Mutations in a minibinder against a cyanobacterial cysteine-rich repeat protein

The target was a cysteine-rich repeat domain protein from Cyanophyceae. Its site was largely helical, combining acidic side chains, small polar residues and a few hydrophobic ones with two short stretches of loop.

Target sequence: MKILAKAIRWTSLISFPVFLLTIPNHAALAGDIGSCAESLIVDGVSKSAAAIACADALQPNDLSSCVADIKESTNIKGEDALQACYRVRRPDELANCVIDLSSGLAAEKSTMALDNCRRSLLPDRYAECTLDLTETAQIPPEEAMKSCIAAEFYPSKQDPETK

Starting binder, 88 residues: GPSPEEEKKIKKDLKKLFEFAEKKFDDKEELDNFDHFAVGATKAAVKRGKTSDELLSPPVFQERVEKLLGDKPEVKEYFIKYLEKHLN

This is the structural model for those sequences.
């Protein structure tokens, strides 16, 4: 009887009791809003704006990472980055789009880059479209940005031959 | 994309570039503007698979380098060599 009891416990060596499957995610909520706000404040966002934005964010760390990436990789102010990163579907792709355009275009285009990257449904593809047009076809940057954003919203109504 | 080891080496050399540039800049904001540009240019070029020649050839990029570093030729030389090292 004692040997059989030990053998039964040894067959539990497939060591994933259902109990471990029922304790997910308790630590995932702790401090995420606070960490988000601290990061935004370091990036130059006011305490009140940081608290509101992080409290409202579905994924606070994705929001703060988006702002931090833009802030460390461009000359864009943290509050302007926050406005762009706020409530977008793909904050990581937004940040990459802004960084790519800000690095490949003239510095004064940063506001236009923020606006268009935020409006794009696929920010990574938008950035590649814009830079490819400027680098390969030598299209002026403002025209490339306008063409790539227009192509996302009005592709069926555009005829490149009508001019 | 670059391996984790290559990314770590790039981050280390960006820090060395910043430390060298810090000695040549009088204005903290101008230094930070250069640092952010160098970080962003590196990230974008690595993501897009650009060589240093492909990155440095467009007139827009050259104009940005001149605005940031035109009066700091030692930093400009360091930055170009840094790009050549990591963007093959």
């Amino acid at each position: 009887m004692k040997i059989l009891a030990k053998a039964i416990r040894w067959t539990s060596l497939i060591s994933f009791p259902v109990f471990l499957l029922t304790i997910p995610n308790h630590a995932a909520l702790a401090g995420d809003i606070g960490s988000c706000a601290e990061s935004l404040i370091v990036d130059g966002v006011s305490k009140s704006a940081a608290a509101i934005a992080c409290a409202d964010a579905l994924q606070p760390n994705d929001l703060s990472s988006c702002v931090a990436d833009i802030k460390e990789s461009t000359n864009i102010k943290g509050e302007d980055a926050l406005q762009a990163c706020y409530r977008v579907r793909r904050p990581d792709e937004l940040a990459n789009c802004v960084i790519d355009l800000s690095s490949g275009l003239a510095a004064e285009k940063s506001t236009m880059a923020l606006d268009n990257c935020r409006r794009s449904l696929l920010p990574d593809r938008y950035a590649e479209c814009t830079l490819d047009l400027t680098e390969t076809a030598q299209i002026p940057p403002e025209e490339a940005m306008k063409s790539c954003i227009a192509a996302e919203f009005y592709p069926s109504k555009q005829d490149p031959e009508t001019k | 994309g670059p391996s984790p080891e290559e990314e770590k080496k790039i981050k280390k050399d960006l820090k060395k570039l910043f430390e060298f540039a810090e000695k040549k800049f009088d204005d903290k904001e101008e230094l930070d503007n250069f640092d952010h540009f160098a970080v962003g240019a590196t990230k974008a070029a690595v993501k897009r698979g650009k060589t240093s020649d492909e990155l440095l050839s467009p007139p827009v990029f050259q104009e940005r380098v001149e605005k940031l570093l035109g009066d700091k030729p030692e930093v400009k030389e360091y930055f170009i060599k840094y790009l050549e090292k990591h963007l093959n």

All structures and outcomes here were computed rather than measured, so every effect on binding is a prediction. Each mutant was made from the baseline, the best design up to that point, and compared with it. The starting binder met the target through helix 2, helix 4 and one loop residue.

1. Under N33Y, predicted affinity moved downward. Tyrosine lay against target Asn75 as the helix 2 asparagine had, but binder His36 lost its hydrogen bond to the target's Lys71 backbone. The larger ring may have disturbed its neighbor while adding no new partner.

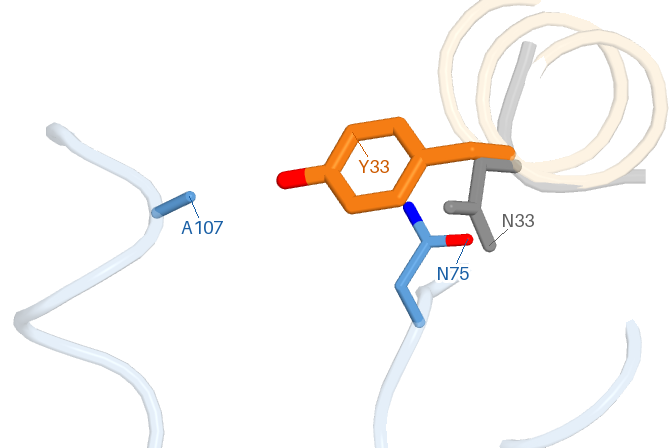
N33Y near target Asn75 and Ala107, with the old side chain gray, the new one orange and target residues blue. In every panel, a dashed line is a polar contact in that particular model; a bond that most other predictions lack is treated as absent in the text.

2. Scoring of R48L placed its predicted binding far below the baseline. The helix 2 arginine had rested on target Leu131 and formed a salt bridge with Glu135. Leucine could not supply that charge, a possible reason why the mutant had no reliable placement on the target.

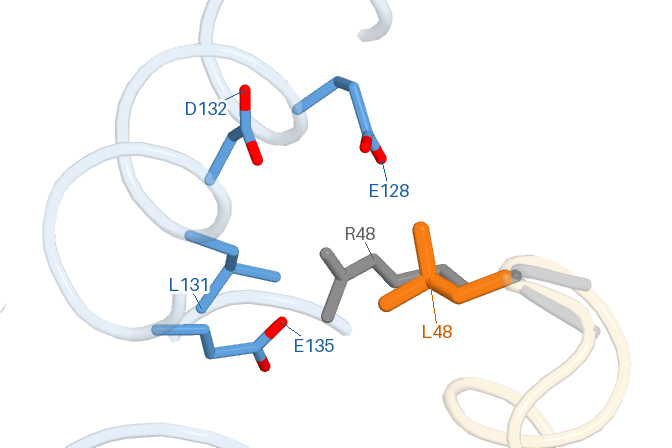
R48L laid onto the earlier pose, near target Glu128, Leu131, Asp132 and Glu135.

3. H36N+A44R+V60L amounted to a large downgrade in predicted binding. On helix 2, His36 had hydrogen-bonded to the backbone of target Lys71 and Thr74, and Ala44 had touched target Asp100. On helix 4, Val60 had covered target Leu105 and Ala106. The mutant's binding mode was uncertain, and no single mutation could be blamed.

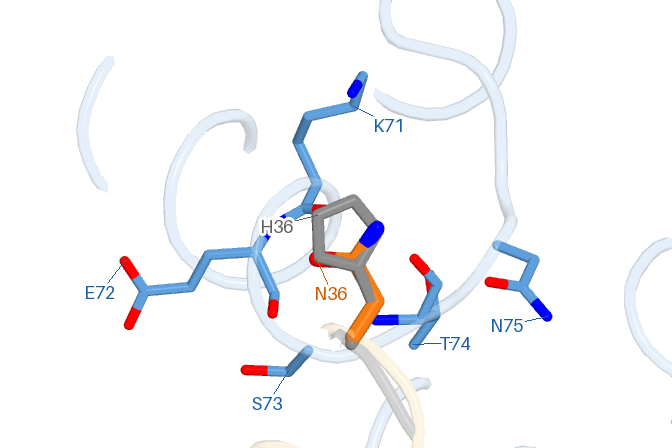
H36N laid onto the earlier pose, beside target Lys71 through Asn75.

4. Predicted binding after H36S+R48K+R64S: reduced. Binder Ser36 kept the backbone bond to target Thr74 but exchanged Lys71 for Lys6, and binder Lys48 paired with target Asp100 instead of Glu135. On helix 4, Ser64 retained arginine's backbone bond to target Leu105 but not the one to Ser102. The binder shifted, reaching target Trp10 and losing its backbone bonds to target Ser103. The new contacts apparently did not compensate.

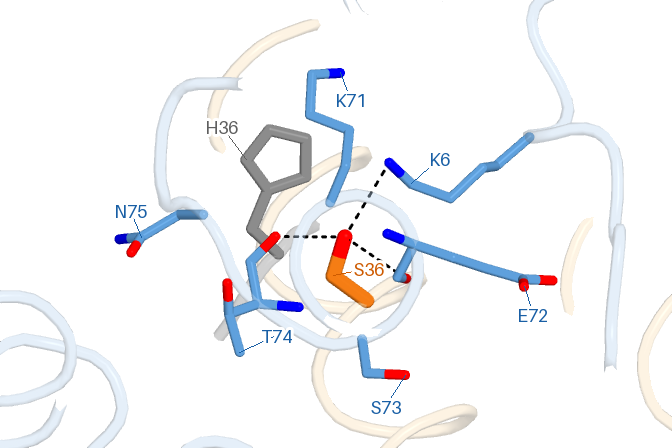
H36S with target Lys6 and Lys71 through Asn75.

5. Under K50L, predicted affinity fell sharply. The binder's loop lysine had formed a salt bridge with target Glu135, whereas leucine found no lasting partner. Binder His36 also lost its bond to target Lys71. This single mutation suggested that positive charge near Glu135 mattered.

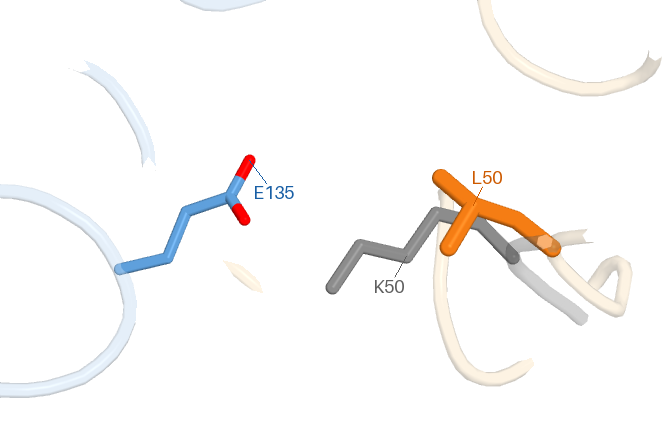
K50L beside target Glu135.

6. Scoring put D32S+V60A+R64Y far below the baseline in predicted binding. Asp32 on helix 2 had only grazed target Asn75, while binder Val60 and Arg64 had held the target's Leu105 to Ala107 stretch. Losing nonpolar bulk and arginine's hydrogen bond donors may have loosened helix 4, but no dependable complex emerged to show it.

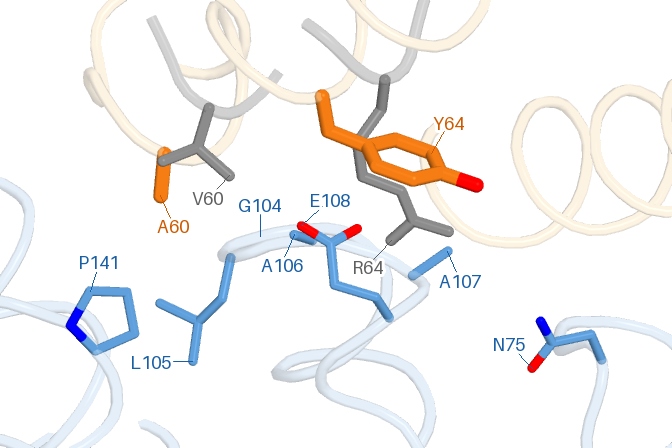
R64Y and V60A near target Gly104 through Glu108.

7. K47R was an upgrade to predicted binding and became the baseline. The helix 2 lysine had paired with target Asp100 and Asp124. Arginine kept the Asp100 bridge, gave up Asp124, and both touched and hydrogen-bonded to target Asn96. Its broad guanidinium group probably suited the neighboring acid and amide, outweighing the loss of hydrogen bonds to target Lys71 and Ser103 elsewhere.

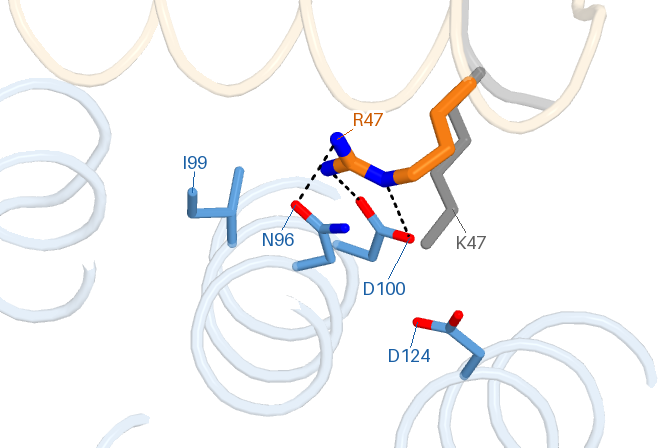
K47R among target Asn96, Ile99, Asp100 and Asp124.

8. Predicted binding after V39H: essentially unchanged, so the baseline stood. Histidine sat against target Glu72 and Ser73 just as the helix 2 valine had, and binder His36 gained contact with Ser73. The position seemed to accept a larger, more polar side chain without benefiting from it.

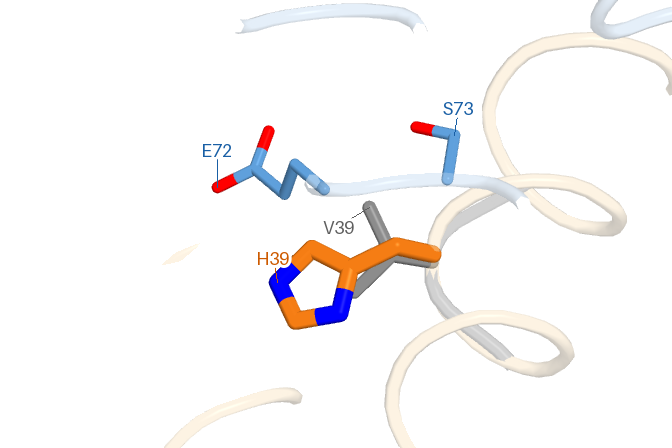
V39H against target Glu72 and Ser73.

9. Under N33T+G40R+R64A, predicted affinity dropped steeply, and the binder could not be placed reliably. Gly40 on helix 2 had lain close to target Ser73, Ile99 and Ser103, where arginine may not have fitted. The mutant also removed binder Arg64's bonds to the target backbone and altered the residue facing target Asn75, so the causes remained entangled.

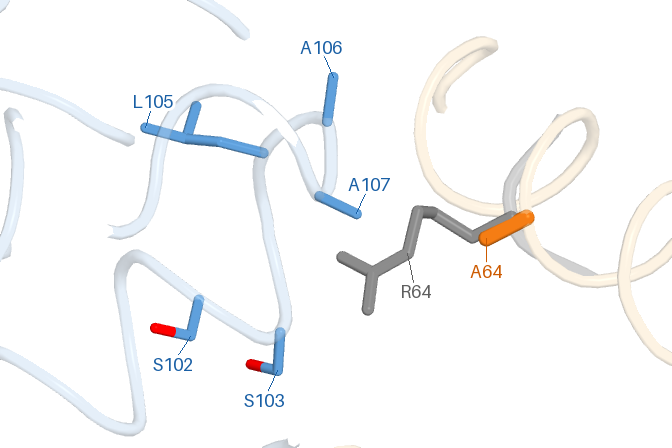
R64A laid onto the earlier pose, near target Ser102, Leu105, Ala106 and Ala107.

10. Scoring of R64F placed its predicted binding below the baseline. Phenylalanine preserved contact with target Ala106 and Ala107 but could not donate arginine's hydrogen bonds to the Ser102 and Leu105 backbone. Binder Lys43 gained a salt bridge to target Asp69, while binder Asn33 left target Asn75. Packing alone seemed a poor substitute for polar anchoring.

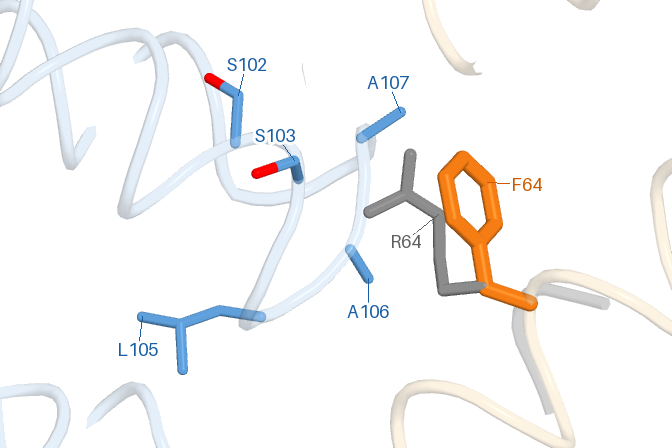
R64F beside target Ser102, Leu105, Ala106 and Ala107.

11. D35K+A44Y+F61Q counted as an upgrade to predicted binding, and all three mutations were carried forward. Where binder Ala44 had touched only target Asp100, tyrosine also spanned Ser103, Gly104 and Leu131 and hydrogen-bonded to Glu135. On helix 4, Gln61 bonded to the backbone of target Ser103, which phenylalanine had merely brushed. Position 35 on helix 2 went from no stable contact to skimming target Glu72. Elsewhere, bonds from binder His36 to target Lys71 and binder Gly40 to target Ser103 returned, though binder Asn33 and Val60 lost some packing. Tyrosine's ring and hydroxyl plausibly suited this mixed surface, but its contribution was not isolated.

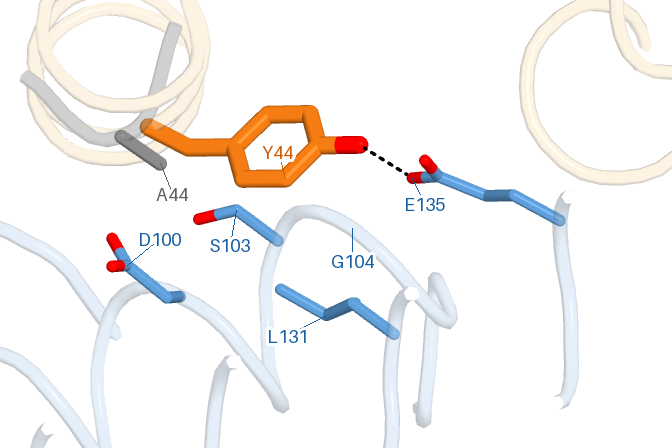
A44Y among target Asp100, Ser103, Gly104, Leu131 and Glu135.

12. Predicted binding after A41M+R48F+V60L: about the same, and the baseline was kept. Met41 on helix 2 met target Ser103 more fully than alanine had, and binder Phe48 added target Asp100 and Glu128 to the Leu131 contact. Binder Leu60 packed less closely than valine, and binder Arg64 lost its bond to target Ser102. Arg48 no longer bridged to target Glu135 in this baseline, which may explain why replacing it cost less than in mutant 2.

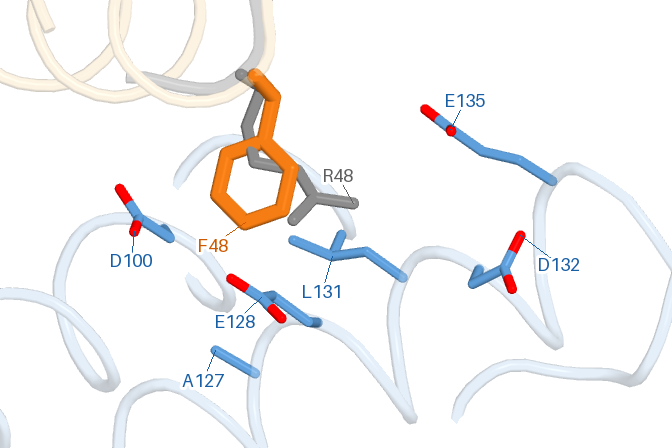
R48F near target Asp100, Glu128, Leu131 and Glu135.

13. Under H36Y+G40Y+Y44K, predicted affinity moved far downward, leaving no trustworthy model of the complex. Binder His36 had gripped the target around Thr74, binder Gly40 had bonded to target Ser103, and binder Tyr44 had reached from target Asp100 to Glu135. Crowding at the first two positions and loss of the ring at the third were both plausible causes.

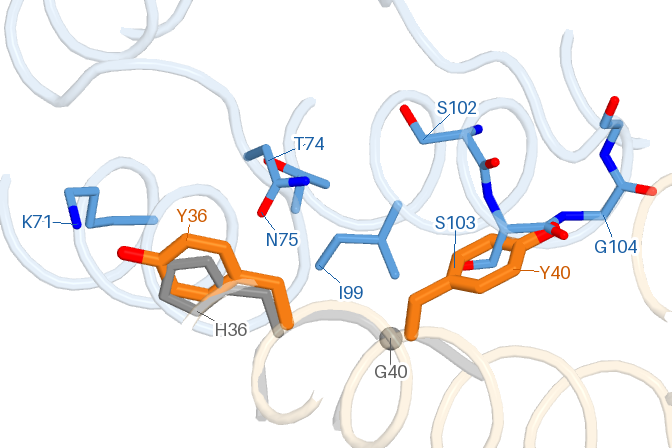
H36Y and G40Y laid onto the earlier pose, near target Lys71, Thr74, Asn75, Ile99 and Ser103.

14. Scoring left H36N+G40Q+V60W far below the baseline in predicted binding. Binder Asn36 kept the bond to target Thr74 but not those to Lys71 and Asn75. Binder Gln40 bonded to the backbone of target Ser73 and Ser103, and binder Trp60 spread from target Ala106 onto Gly104 and Leu105. However, the binder moved, breaking its Lys43 bond to target Ser73 and its Tyr44 contact with target Leu131. The larger side chains may have made their contacts at the expense of the overall fit.

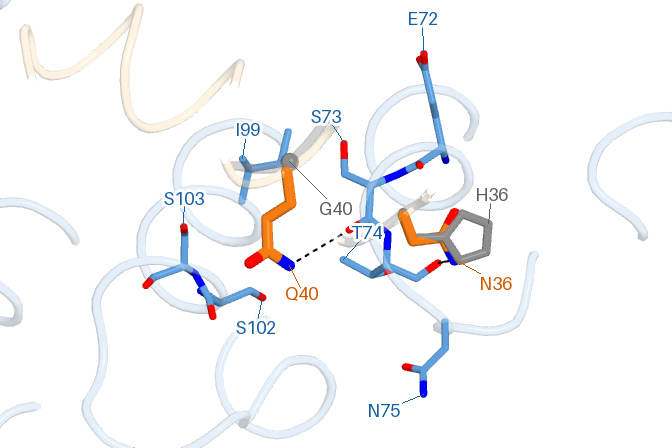
H36N and G40Q near target Ser73, Thr74, Ser102 and Ser103, with the old binder laid onto the new pose.

15. V39T was neutral for predicted binding and was not kept. Threonine, similar to valine in shape, lay on the same target residues, Glu72 and Ser73, and its hydroxyl added no bond to the target.

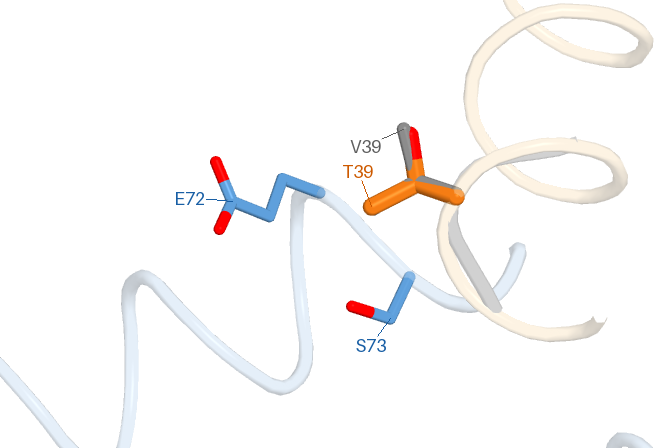
V39T against target Glu72 and Ser73.

16. Predicted binding after N33Y+G40Y+R47D: greatly reduced, with no clear binding mode. Binder Asn33 had scarcely reached target Asn75, but Gly40 had bonded to target Ser103, and Arg47 had engaged target Asn96 and Asp100. Tyrosine at 40 could have obstructed the helix, and aspartate at 47 could have repelled Asp100, though neither was tested alone.

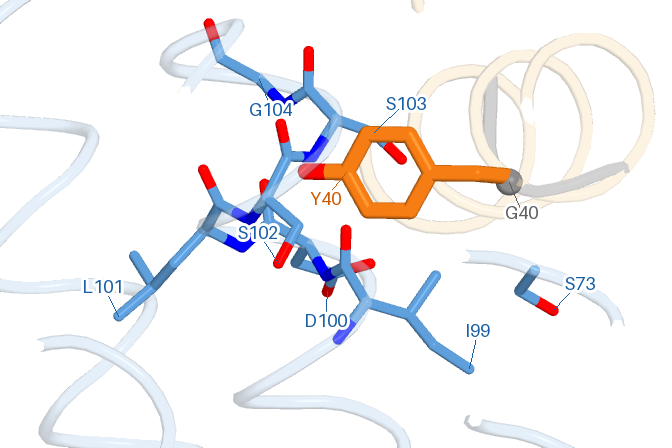
G40Y laid onto the earlier pose, near target Ser73 and Ile99 through Gly104.

17. Under N33Y+R47K+K67N, predicted affinity fell a long way. Binder Tyr33 made fuller contact with target Asn75, while binder Lys47 kept the bridge to target Asp100 but lost Asn96. Position 67 on helix 4 had no stable target partner before or after, and binder Lys43 lost its bridge to target Glu72. The direction agreed with mutants 1 and 7, although the contacts did not fully explain the size of the drop.

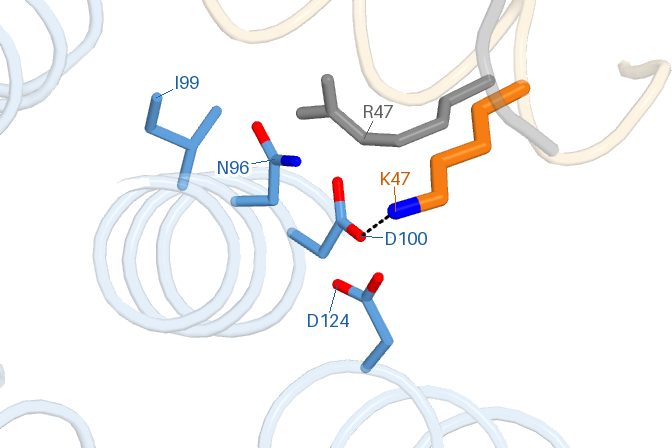
R47K among target Asn96, Ile99, Asp100 and Asp124.

The best design overall was mutant 11, which carried D35K+A44Y+K47R+F61Q and was predicted to bind far better than the start, with a confidently modeled interface.

Final sequence: GPSPEEEKKIKKDLKKLFEFAEKKFDDKEELDNFKHFAVGATKYAVRRGKTSDELLSPPVQQERVEKLLGDKPEVKEYFIKYLEKHLN

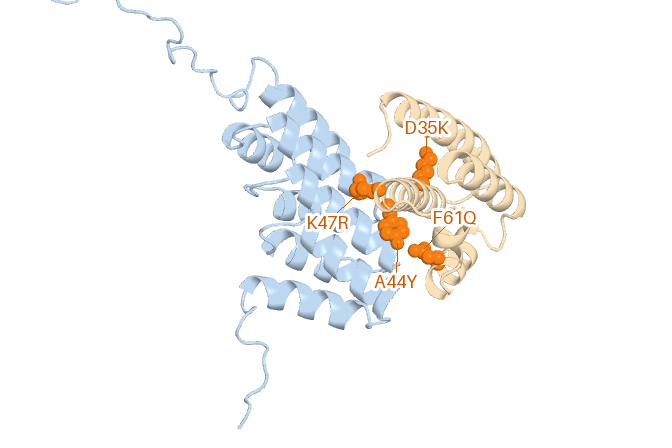
The final complex, with the target pale blue, the binder pale orange and side chains that differ from the start as orange spheres.

The predictions favored positive side chains facing the target's acids: binder Lys43 at target Asp69 and Glu72, binder Arg47 at target Asp100 and neighboring Asn96, and binder Lys50 at target Glu135. They also favored hydrogen bond donors facing exposed target backbone, supplied by binder His36, Gln61 and Arg64, along with tyrosine at 44 and glycine at 40. Single mutations supported the choices at 47, 50 and 64, while the rest relied on combined mutations or modeled contacts.

Binder position 39 accepted valine, histidine or threonine, and Val60 supplied a small nonpolar contact. Arginine was the safer choice at 48, where phenylalanine was tolerated in one combination. The predictions argued against leucine at 48 or 50, tyrosine at 33 and phenylalanine at 64. Every mutant that enlarged binder Gly40 or replaced His36 also fared worse, though always alongside other mutations.